The target is a gamma-glutamylcyclotransferase AIG2-like domain-containing protein from Pirellulaceae.

Target sequence: MFIDRFAAASGEAICRLPLGDPWEVAEEHFYPWNTIDIVPDSPVRLPLVGYGSLMNRSSARRTLSEQCVSSARPVLVMGARRVYEYVMSPRGRQIYGEQEAEGRFGVLNARSSNDSNDWFNGIQYELDAVDIMALVERESAYDLLPAWTILWDAMDSAPQIGYFLSCRTETHEGRQLLDSQLLPHPNYHAICEEGCRDVSPDFLTAFHRSTWVREARMIDAAKTLARTPATTPPASRG

Starting minibinder sequence: MSEPDREIGEFFLAEFAEALAKARADPSNANVIYLRFVLGSVRDYYPPDDPLLQESERNFREADAAR

Modelled complex:
């Protein structure tokens, strides 16, 4: 096992892992995720990684059981990219607030990536059947995709298969809901940051280093914005 | 509601109608669960007092009860 003991905020540890294809190791991936057997007494246990607002324990408690939330573990997800590209619905704007600034605001999506340097951090929940049913009602238009996960606080431990929800980029649903030019919705983003900060300052740094916005990593986008100050177009006479 | 929101909402209403037809013809767990999944997207785009959402909710409850 090769995990660089380097802090995960660097991201360099992940690119050195000699792991197999998670699709070959995971026996199932679901399209759409309603194919999971969710009868109430099913013995299913689903290791699901929250990578957006589900990283906030208060937010997660509104949907997931206390046992599930209390046993959640911070992880790294390999071979996948987290991107602000999911169009915020009108219901989302009611929950997180309307924005007066110009632009379209969105929330996070994650997708599998062939780039071995793509990774993101998240919070892994062990869902039982009841938790799966509750989450299905909260999350729409997603596939369940496998990925290798590594415990954030035990990076020399054996990687395990976890799963994440992904809006399909190649489907009618994905084409309606995804937009590469979205800005992070500020209140949604703050909730994600709070969830990461509750783990540690380094976990929050990992979030910024592993989240993409407008085709750049968030850490690099901040540098670009600082070098190219935003300009407001002159008022037009309309 | 903005025009892009309306377009996305109408897309999900159409998706719901297709999923509903399938669940009515074959009320399997998979079809009803998918119908519920699409209903979640309709709820994201229509307020609770909108007649279109109310009809969708009613139709889902009937399909769910029929499995």

All structures and effects on binding described here are computed predictions, not laboratory measurements.

Round 1 applies D5S+E15D to the first helix of the starting design, the initial baseline. D5 rests against target P90 and forms a salt bridge with target R93, while E15 lies near the like-charged target E173. The variant is a far poorer predicted binder and is discarded. It cannot be placed reliably on the target, but serine presumably forfeits the salt bridge, while aspartate keeps the negative charge at position 15.

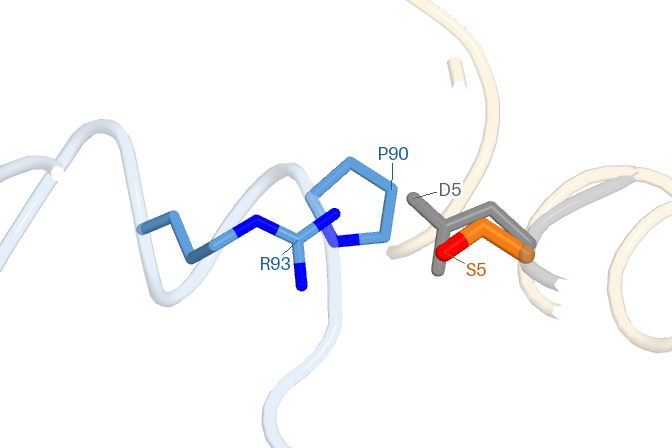
D5S is overlaid on the baseline pose near target P90 and R93, with the old side chain gray, the new one orange and target residues blue. Only one of the repeated predictions is pictured each time, with dashes for its possible hydrogen bonds; some don't hold up in repeat predictions, and the text doesn't count them.

Round 2 alters the binder's second helix with R43Y+D44N+Y45S. R43 grazes target R91, D44 makes backbone hydrogen bonds with target S89 and R91 and a salt bridge with the latter, and Y45 lies against target S89 and P90. The result is a much poorer predicted binder, so the baseline stands. Its contacts are uncertain, though losing both a charge pair and aromatic packing could loosen the hold on this patch.

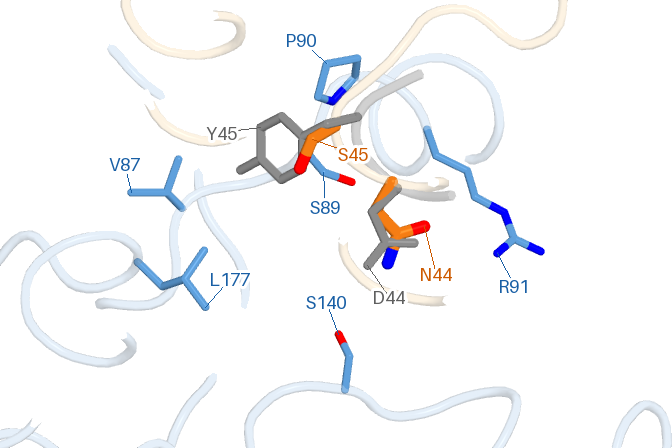
D44N+Y45S is superimposed on the baseline pose beside target S89, P90 and R91.

In round 3, D5R+E15K+Y45E reverses the binder charges facing target R93 and E173 and replaces the ring against target S89 and P90. This too is a far poorer predicted binder and is dropped. No dependable pose emerges, but repulsion between binder R5 and target R93, together with the lost ring, may outweigh any attraction offered by the lysine.

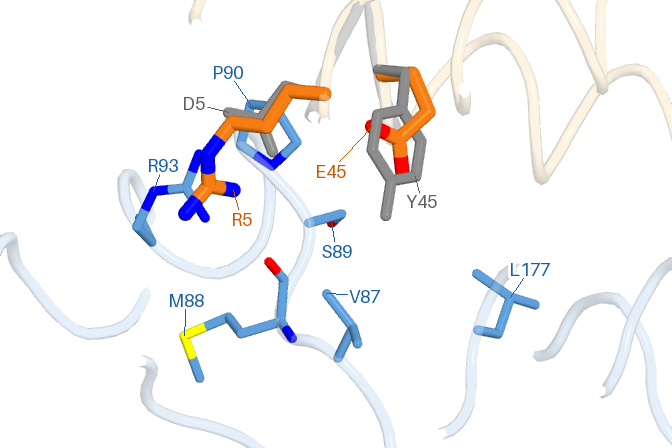
D5R+Y45E is laid onto the baseline pose with target S89, P90 and R93.

Round 4 combines I33F+D44N, changing a light contact with target N34 and I38 and the salt-bridge partner of target R91. A much poorer predicted binder results, and neither replacement is kept. The interface is unresolved. Asparagine resembles aspartate in shape but lacks its charge, a plausible cost that cannot be separated here from the effect of the added ring.

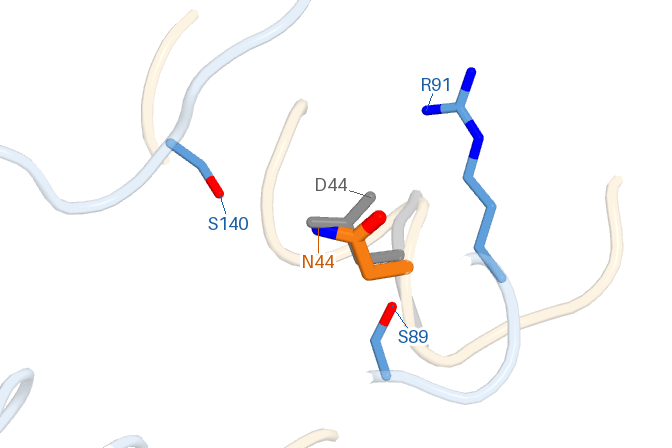
D44N is overlaid on the baseline pose near target S89, R91 and S140.

Round 5 tests D5T+Y34V, where D5 engages target P90 and R93 and Y34 leans on target N34. The variant is a poorer predicted binder, leaving the baseline unchanged. Its placement is doubtful, but threonine cannot form a salt bridge, and both new side chains branch at the beta carbon, which may make the helices less stable.

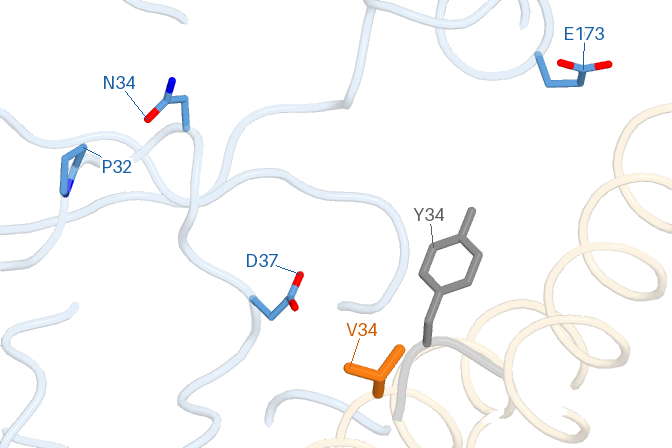
Y34V is shown with target P32, N34, D37 and E173.

The replacements of round 6, I8V+I33V, trim residues that only brush the target, I8 at target Q176 and L177 and I33 at target N34 and I38. Small as they are, they yield a far poorer predicted binder and are set aside. There is no trustworthy new pose, and such faint original contacts do not explain the size of the loss.

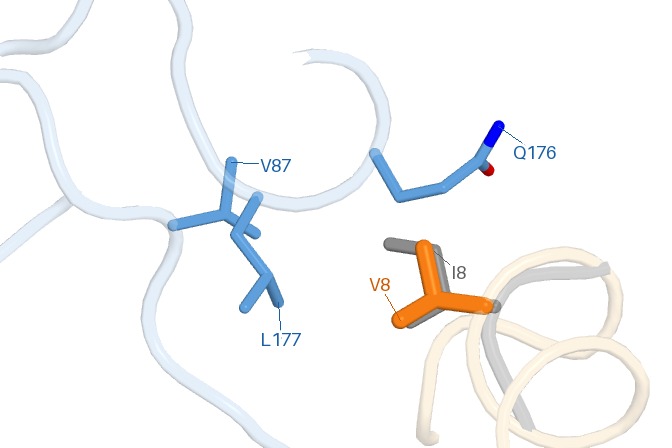
I8V is superimposed on the baseline pose beside target V87, Q176 and L177.

Round 7 introduces M1E+D5W+Y45L. M1 lies in a binder loop with no lasting target contact, whereas D5 and Y45 both touch target P90, D5 also pairing with target R93. This design is a much poorer predicted binder and is not retained. With its binding geometry undetermined, the lost charge pair and tyrosine ring are the likeliest causes.

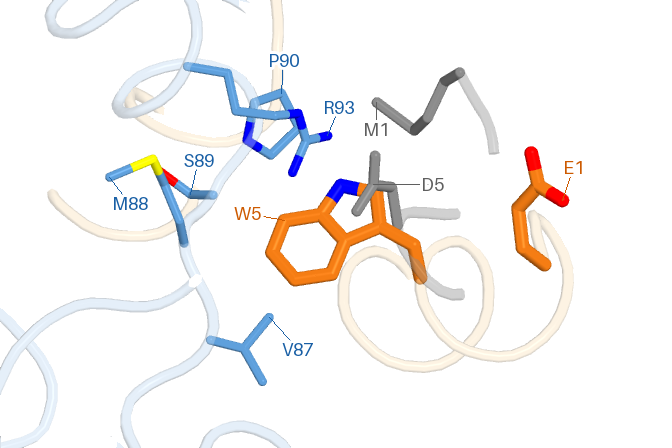
M1E+D5W is laid onto the baseline pose near target M88, P90 and R93.

In round 8, I33R+Y45S replaces the isoleucine bordering target N34 and I38 and the tyrosine against target S89 and P90. The baseline holds, as the variant is a far poorer predicted binder. New contacts cannot be assigned. Serine offers little packing surface, and a charged arginine may sit badly beside the nonpolar target I38.

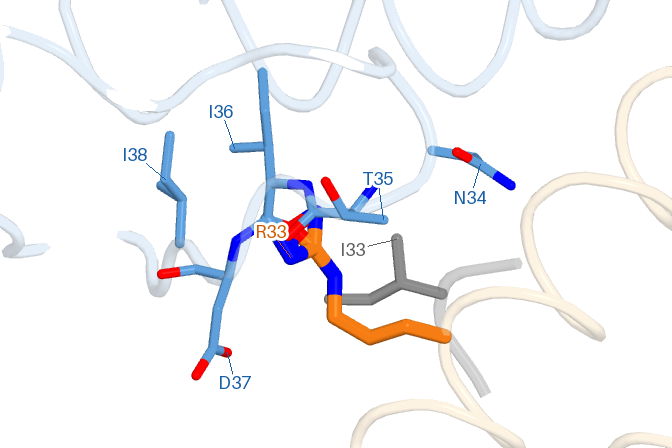
I33R is shown alongside target N34, I36, D37 and I38.

Round 9 makes I8L+S41Y. I8 skims target Q176 and L177, and S41 hydrogen-bonds to target S140. The pair gives a much poorer predicted binder and goes no further. Although the complex is not reliably modelled, tyrosine may be too large for the close approach that serine allows.

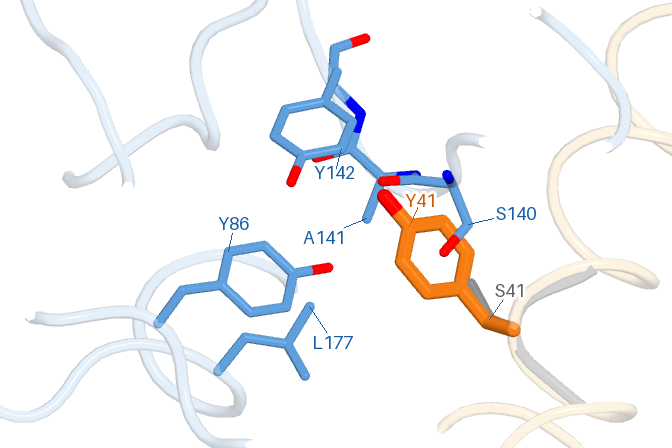
S41Y is overlaid on the baseline pose with target S140, A141 and Y142.

Round 10, R36G+D44L+Y45F, changes the binder residues that meet target E137, target S89 and R91, and target S89 and P90, respectively. It produces a far poorer predicted binder, which is rejected. No pose is dependable, but glycine removes side-chain packing and tends to weaken helices, and leucine cannot pair with arginine. The value of the tyrosine hydroxyl alone remains unknown.

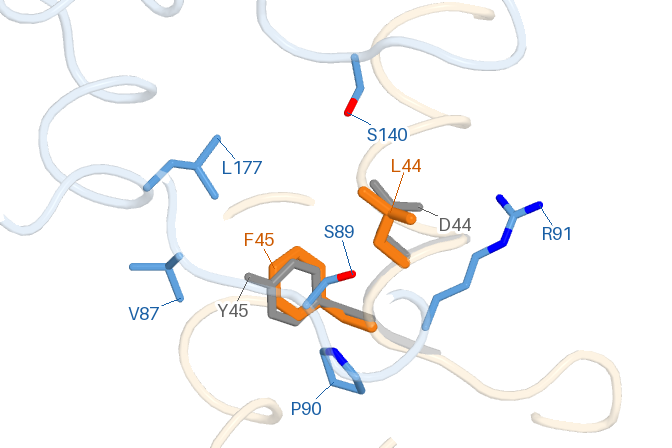
D44L+Y45F is superimposed on the baseline pose near target S89, P90 and R91.

With D5E+E15A, round 11 lengthens the acid paired with target R93 and removes the one near target E173. The variant is a much poorer predicted binder, and the baseline is kept. Its contacts are unknown, and charge alone does not account for the result. Side-chain length may matter at position 5, or E15 may serve the binder's own fold.

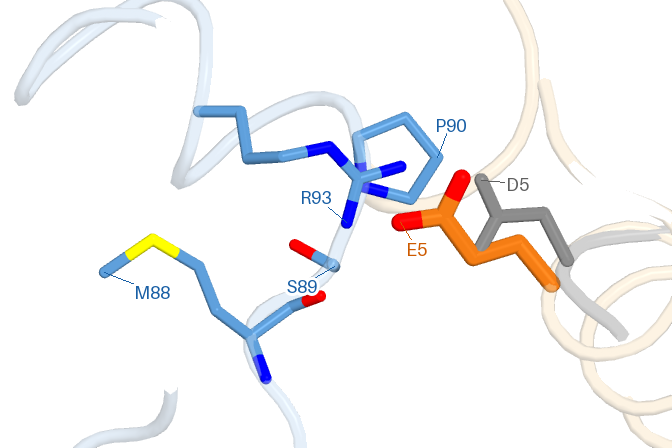
D5E is laid onto the baseline pose beside target P90 and R93.

Round 12 tries D5H+F11H, affecting the partner of target R93 and the ring that lies against target H172, E173 and Q176. A poorer predicted binder follows and is not adopted. The pose is uncertain, but histidine, mostly neutral and fairly polar, probably substitutes imperfectly for both an acid and a hydrophobic ring.

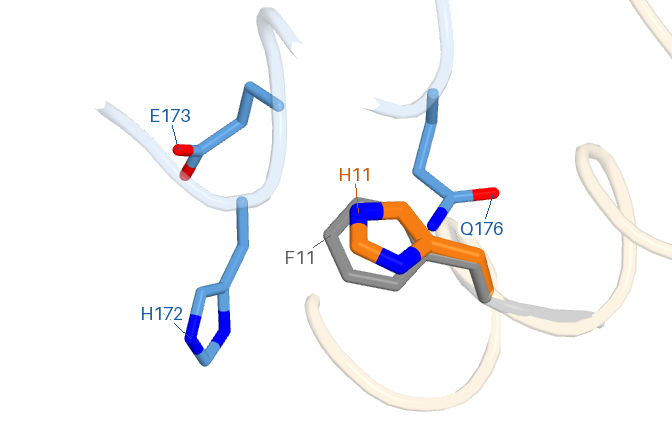
F11H is overlaid on the baseline pose with target H172, E173 and Q176.

In round 13, D5W+F12S+D44T replaces the acids paired with target R93 and R91, along with the phenylalanine resting on target L177. The combination is a far poorer predicted binder and is discarded. It has no well-defined position on the target, plausibly because salt bridges and hydrophobic packing are removed together.

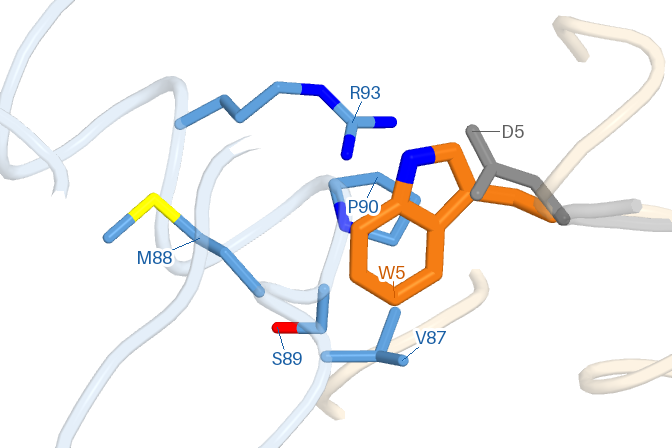
D5W is superimposed on the baseline pose near target V87, P90 and R93.

Round 14 applies Y34R+F37Y+D44S. Y34 touches target N34, F37 sits against target W33, V136 and S140, and D44 bonds with target S89 and R91. Since the result is a much poorer predicted binder, the starting design remains the baseline. The new interface cannot be read, although losing the acid at position 44 is a possible cause shared with earlier rounds.

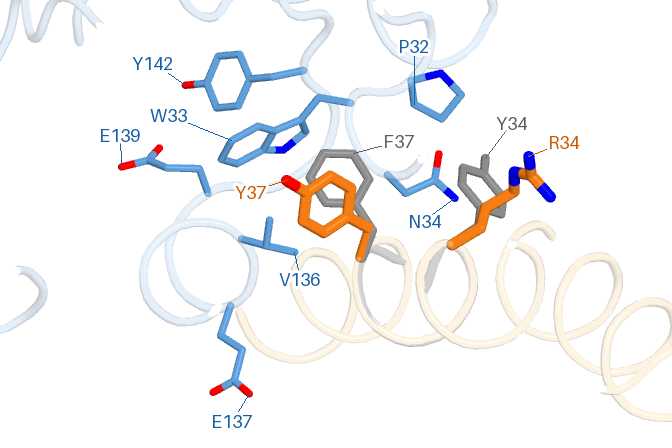
Y34R+F37Y is laid onto the baseline pose beside target W33, N34, V136 and E137.

Round 15 applies F11Y+A30Y+F37K. F11 lies against target H172, E173 and Q176, A30 just reaches target N34, and F37 contacts target W33, V136 and S140. The variant is a far better predicted binder and becomes the baseline.

Binder Y11 keeps the same partners, while Y30 packs against target N34 and T35 and makes a backbone hydrogen bond with the former. K37 preserves the phenylalanine's contacts and adds a hydrogen bond to the backbone of target S140. Elsewhere, binder I8 settles onto target L177, R36 reaches target M133, and R43 forms a salt bridge with target E137. Lysine may suit its site because its hydrocarbon stem can pack while its amine bonds, and tyrosine may fill space that alanine leaves open. No single replacement can be credited, however.

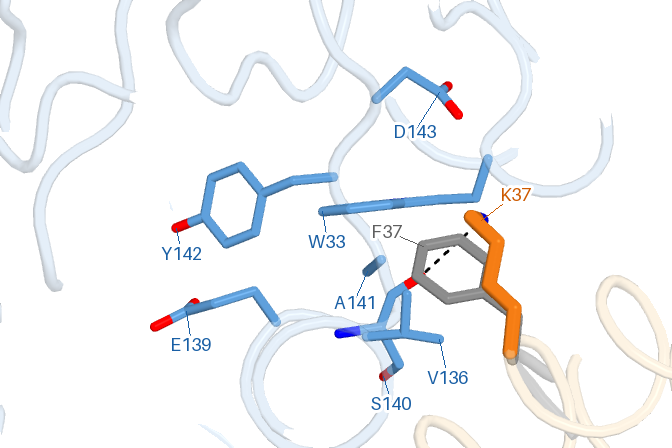
F37K is shown among target W33, V136, S140 and D143.

Round 16 makes S41A+D44T in this baseline, where S41 hydrogen-bonds to target S140 through both backbone and side chain, and D44 holds target R91 by a backbone hydrogen bond and a salt bridge. This gives a poorer predicted binder, which is not carried forward. The backbone bonds survive and T44 packs against target R91, but the serine's side-chain bond and the salt bridge disappear. At least one of these polar interactions therefore seems to matter.

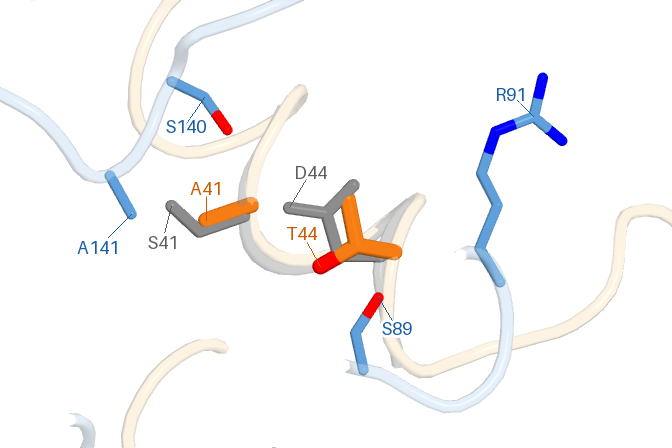
S41A+D44T is shown with target S89, R91, S140 and A141.

In round 17, R36K+G40N replaces an arginine that lies along target M133 and E137, forming a salt bridge with the latter, and a glycine in marginal contact with target E137 and S140. The design is a poorer predicted binder, so the baseline stays. K36 retains the salt bridge but loses target M133, and N40 hydrogen-bonds to the backbone of target E137. Binder I33 shifts from target N34 and I38 to target I36, and binder Y34 leaves target N34. Reduced packing by lysine, or displacement of the helix by asparagine, may outweigh the new bond.

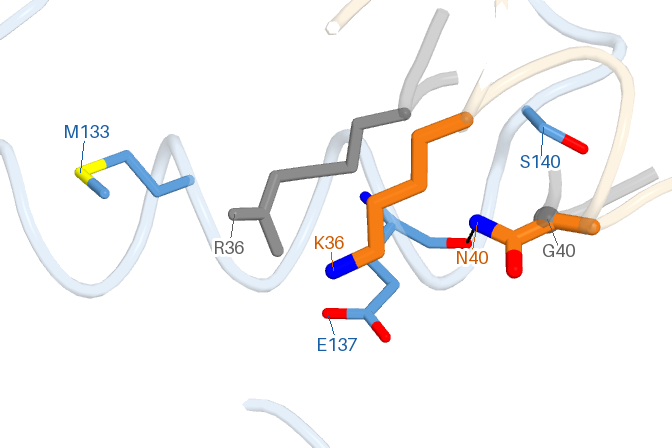
R36K+G40N is shown beside target M133, E137 and S140.

Round 18 tests Y11F+I33F. In the baseline, Y11 rests on target H172, E173 and Q176, and I33 packs against target N34 and I38. The variant is a better predicted binder and takes over as the baseline. F11 keeps the same neighbours, while F33 contacts target W33, I38 and V136, and binder Y34 loses its contact with target N34. Fuller coverage of this hydrophobic patch is the likely reason, although the two replacements are not separated. I33F also appears in round 4, which suggests that the loss there arises from D44N or from the different surrounding sequence.

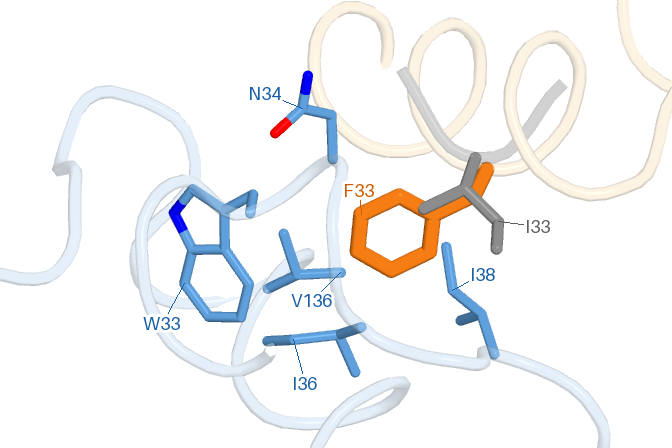
I33F is shown among target W33, N34, I38 and V136.

The best design overall is that of round 18, a far better predicted binder than the start, with a confidently modelled interface. It carries A30Y+I33F+F37K, position 11 having returned to phenylalanine.

Final sequence: MSEPDREIGEFFLAEFAEALAKARADPSNYNVFYLRKVLGSVRDYYPPDDPLLQESERNFREADAAR

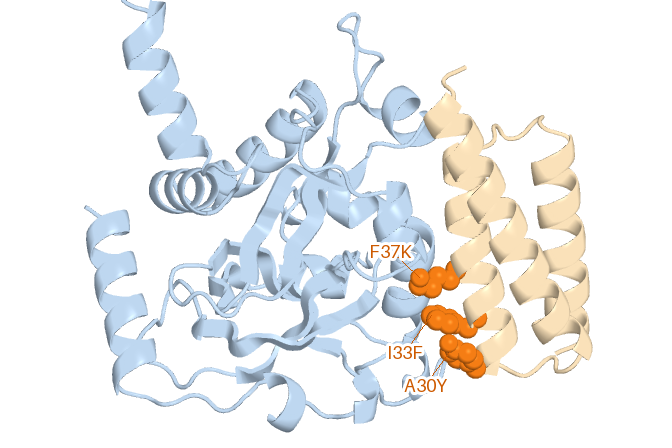
The whole final complex is shown with the target pale blue, the binder pale orange and the side chains of A30Y+I33F+F37K as orange spheres.

The predictions favor a binder whose second helix carries most of the interface. At one end they favor aromatic residues, with Y30 against target N34 and F33 on the hydrophobic patch of target W33, I38 and V136. Next to these, K37 both packs and hydrogen-bonds to the backbone of target S140. Complementary charge and small polar contacts complete the surface: R36 and R43 pair with target E137, S41 bonds to target S140, and D44 pairs with target R91, while the ring of Y45 covers target S89 and P90. On the first helix, the favored residues are an aspartate at position 5 for target R93, hydrophobic I8 and F12 for target L177, and an aromatic ring at position 11 for target H172, E173 and Q176.

The predictions disfavor variants that replace binder D5, D44 or Y45, exchange S41 for tyrosine or alanine, shorten both I8 and I33, or combine lysine at position 36 with asparagine at 40. Because every round changes several residues, these preferences are firmer for the combinations than for any one position.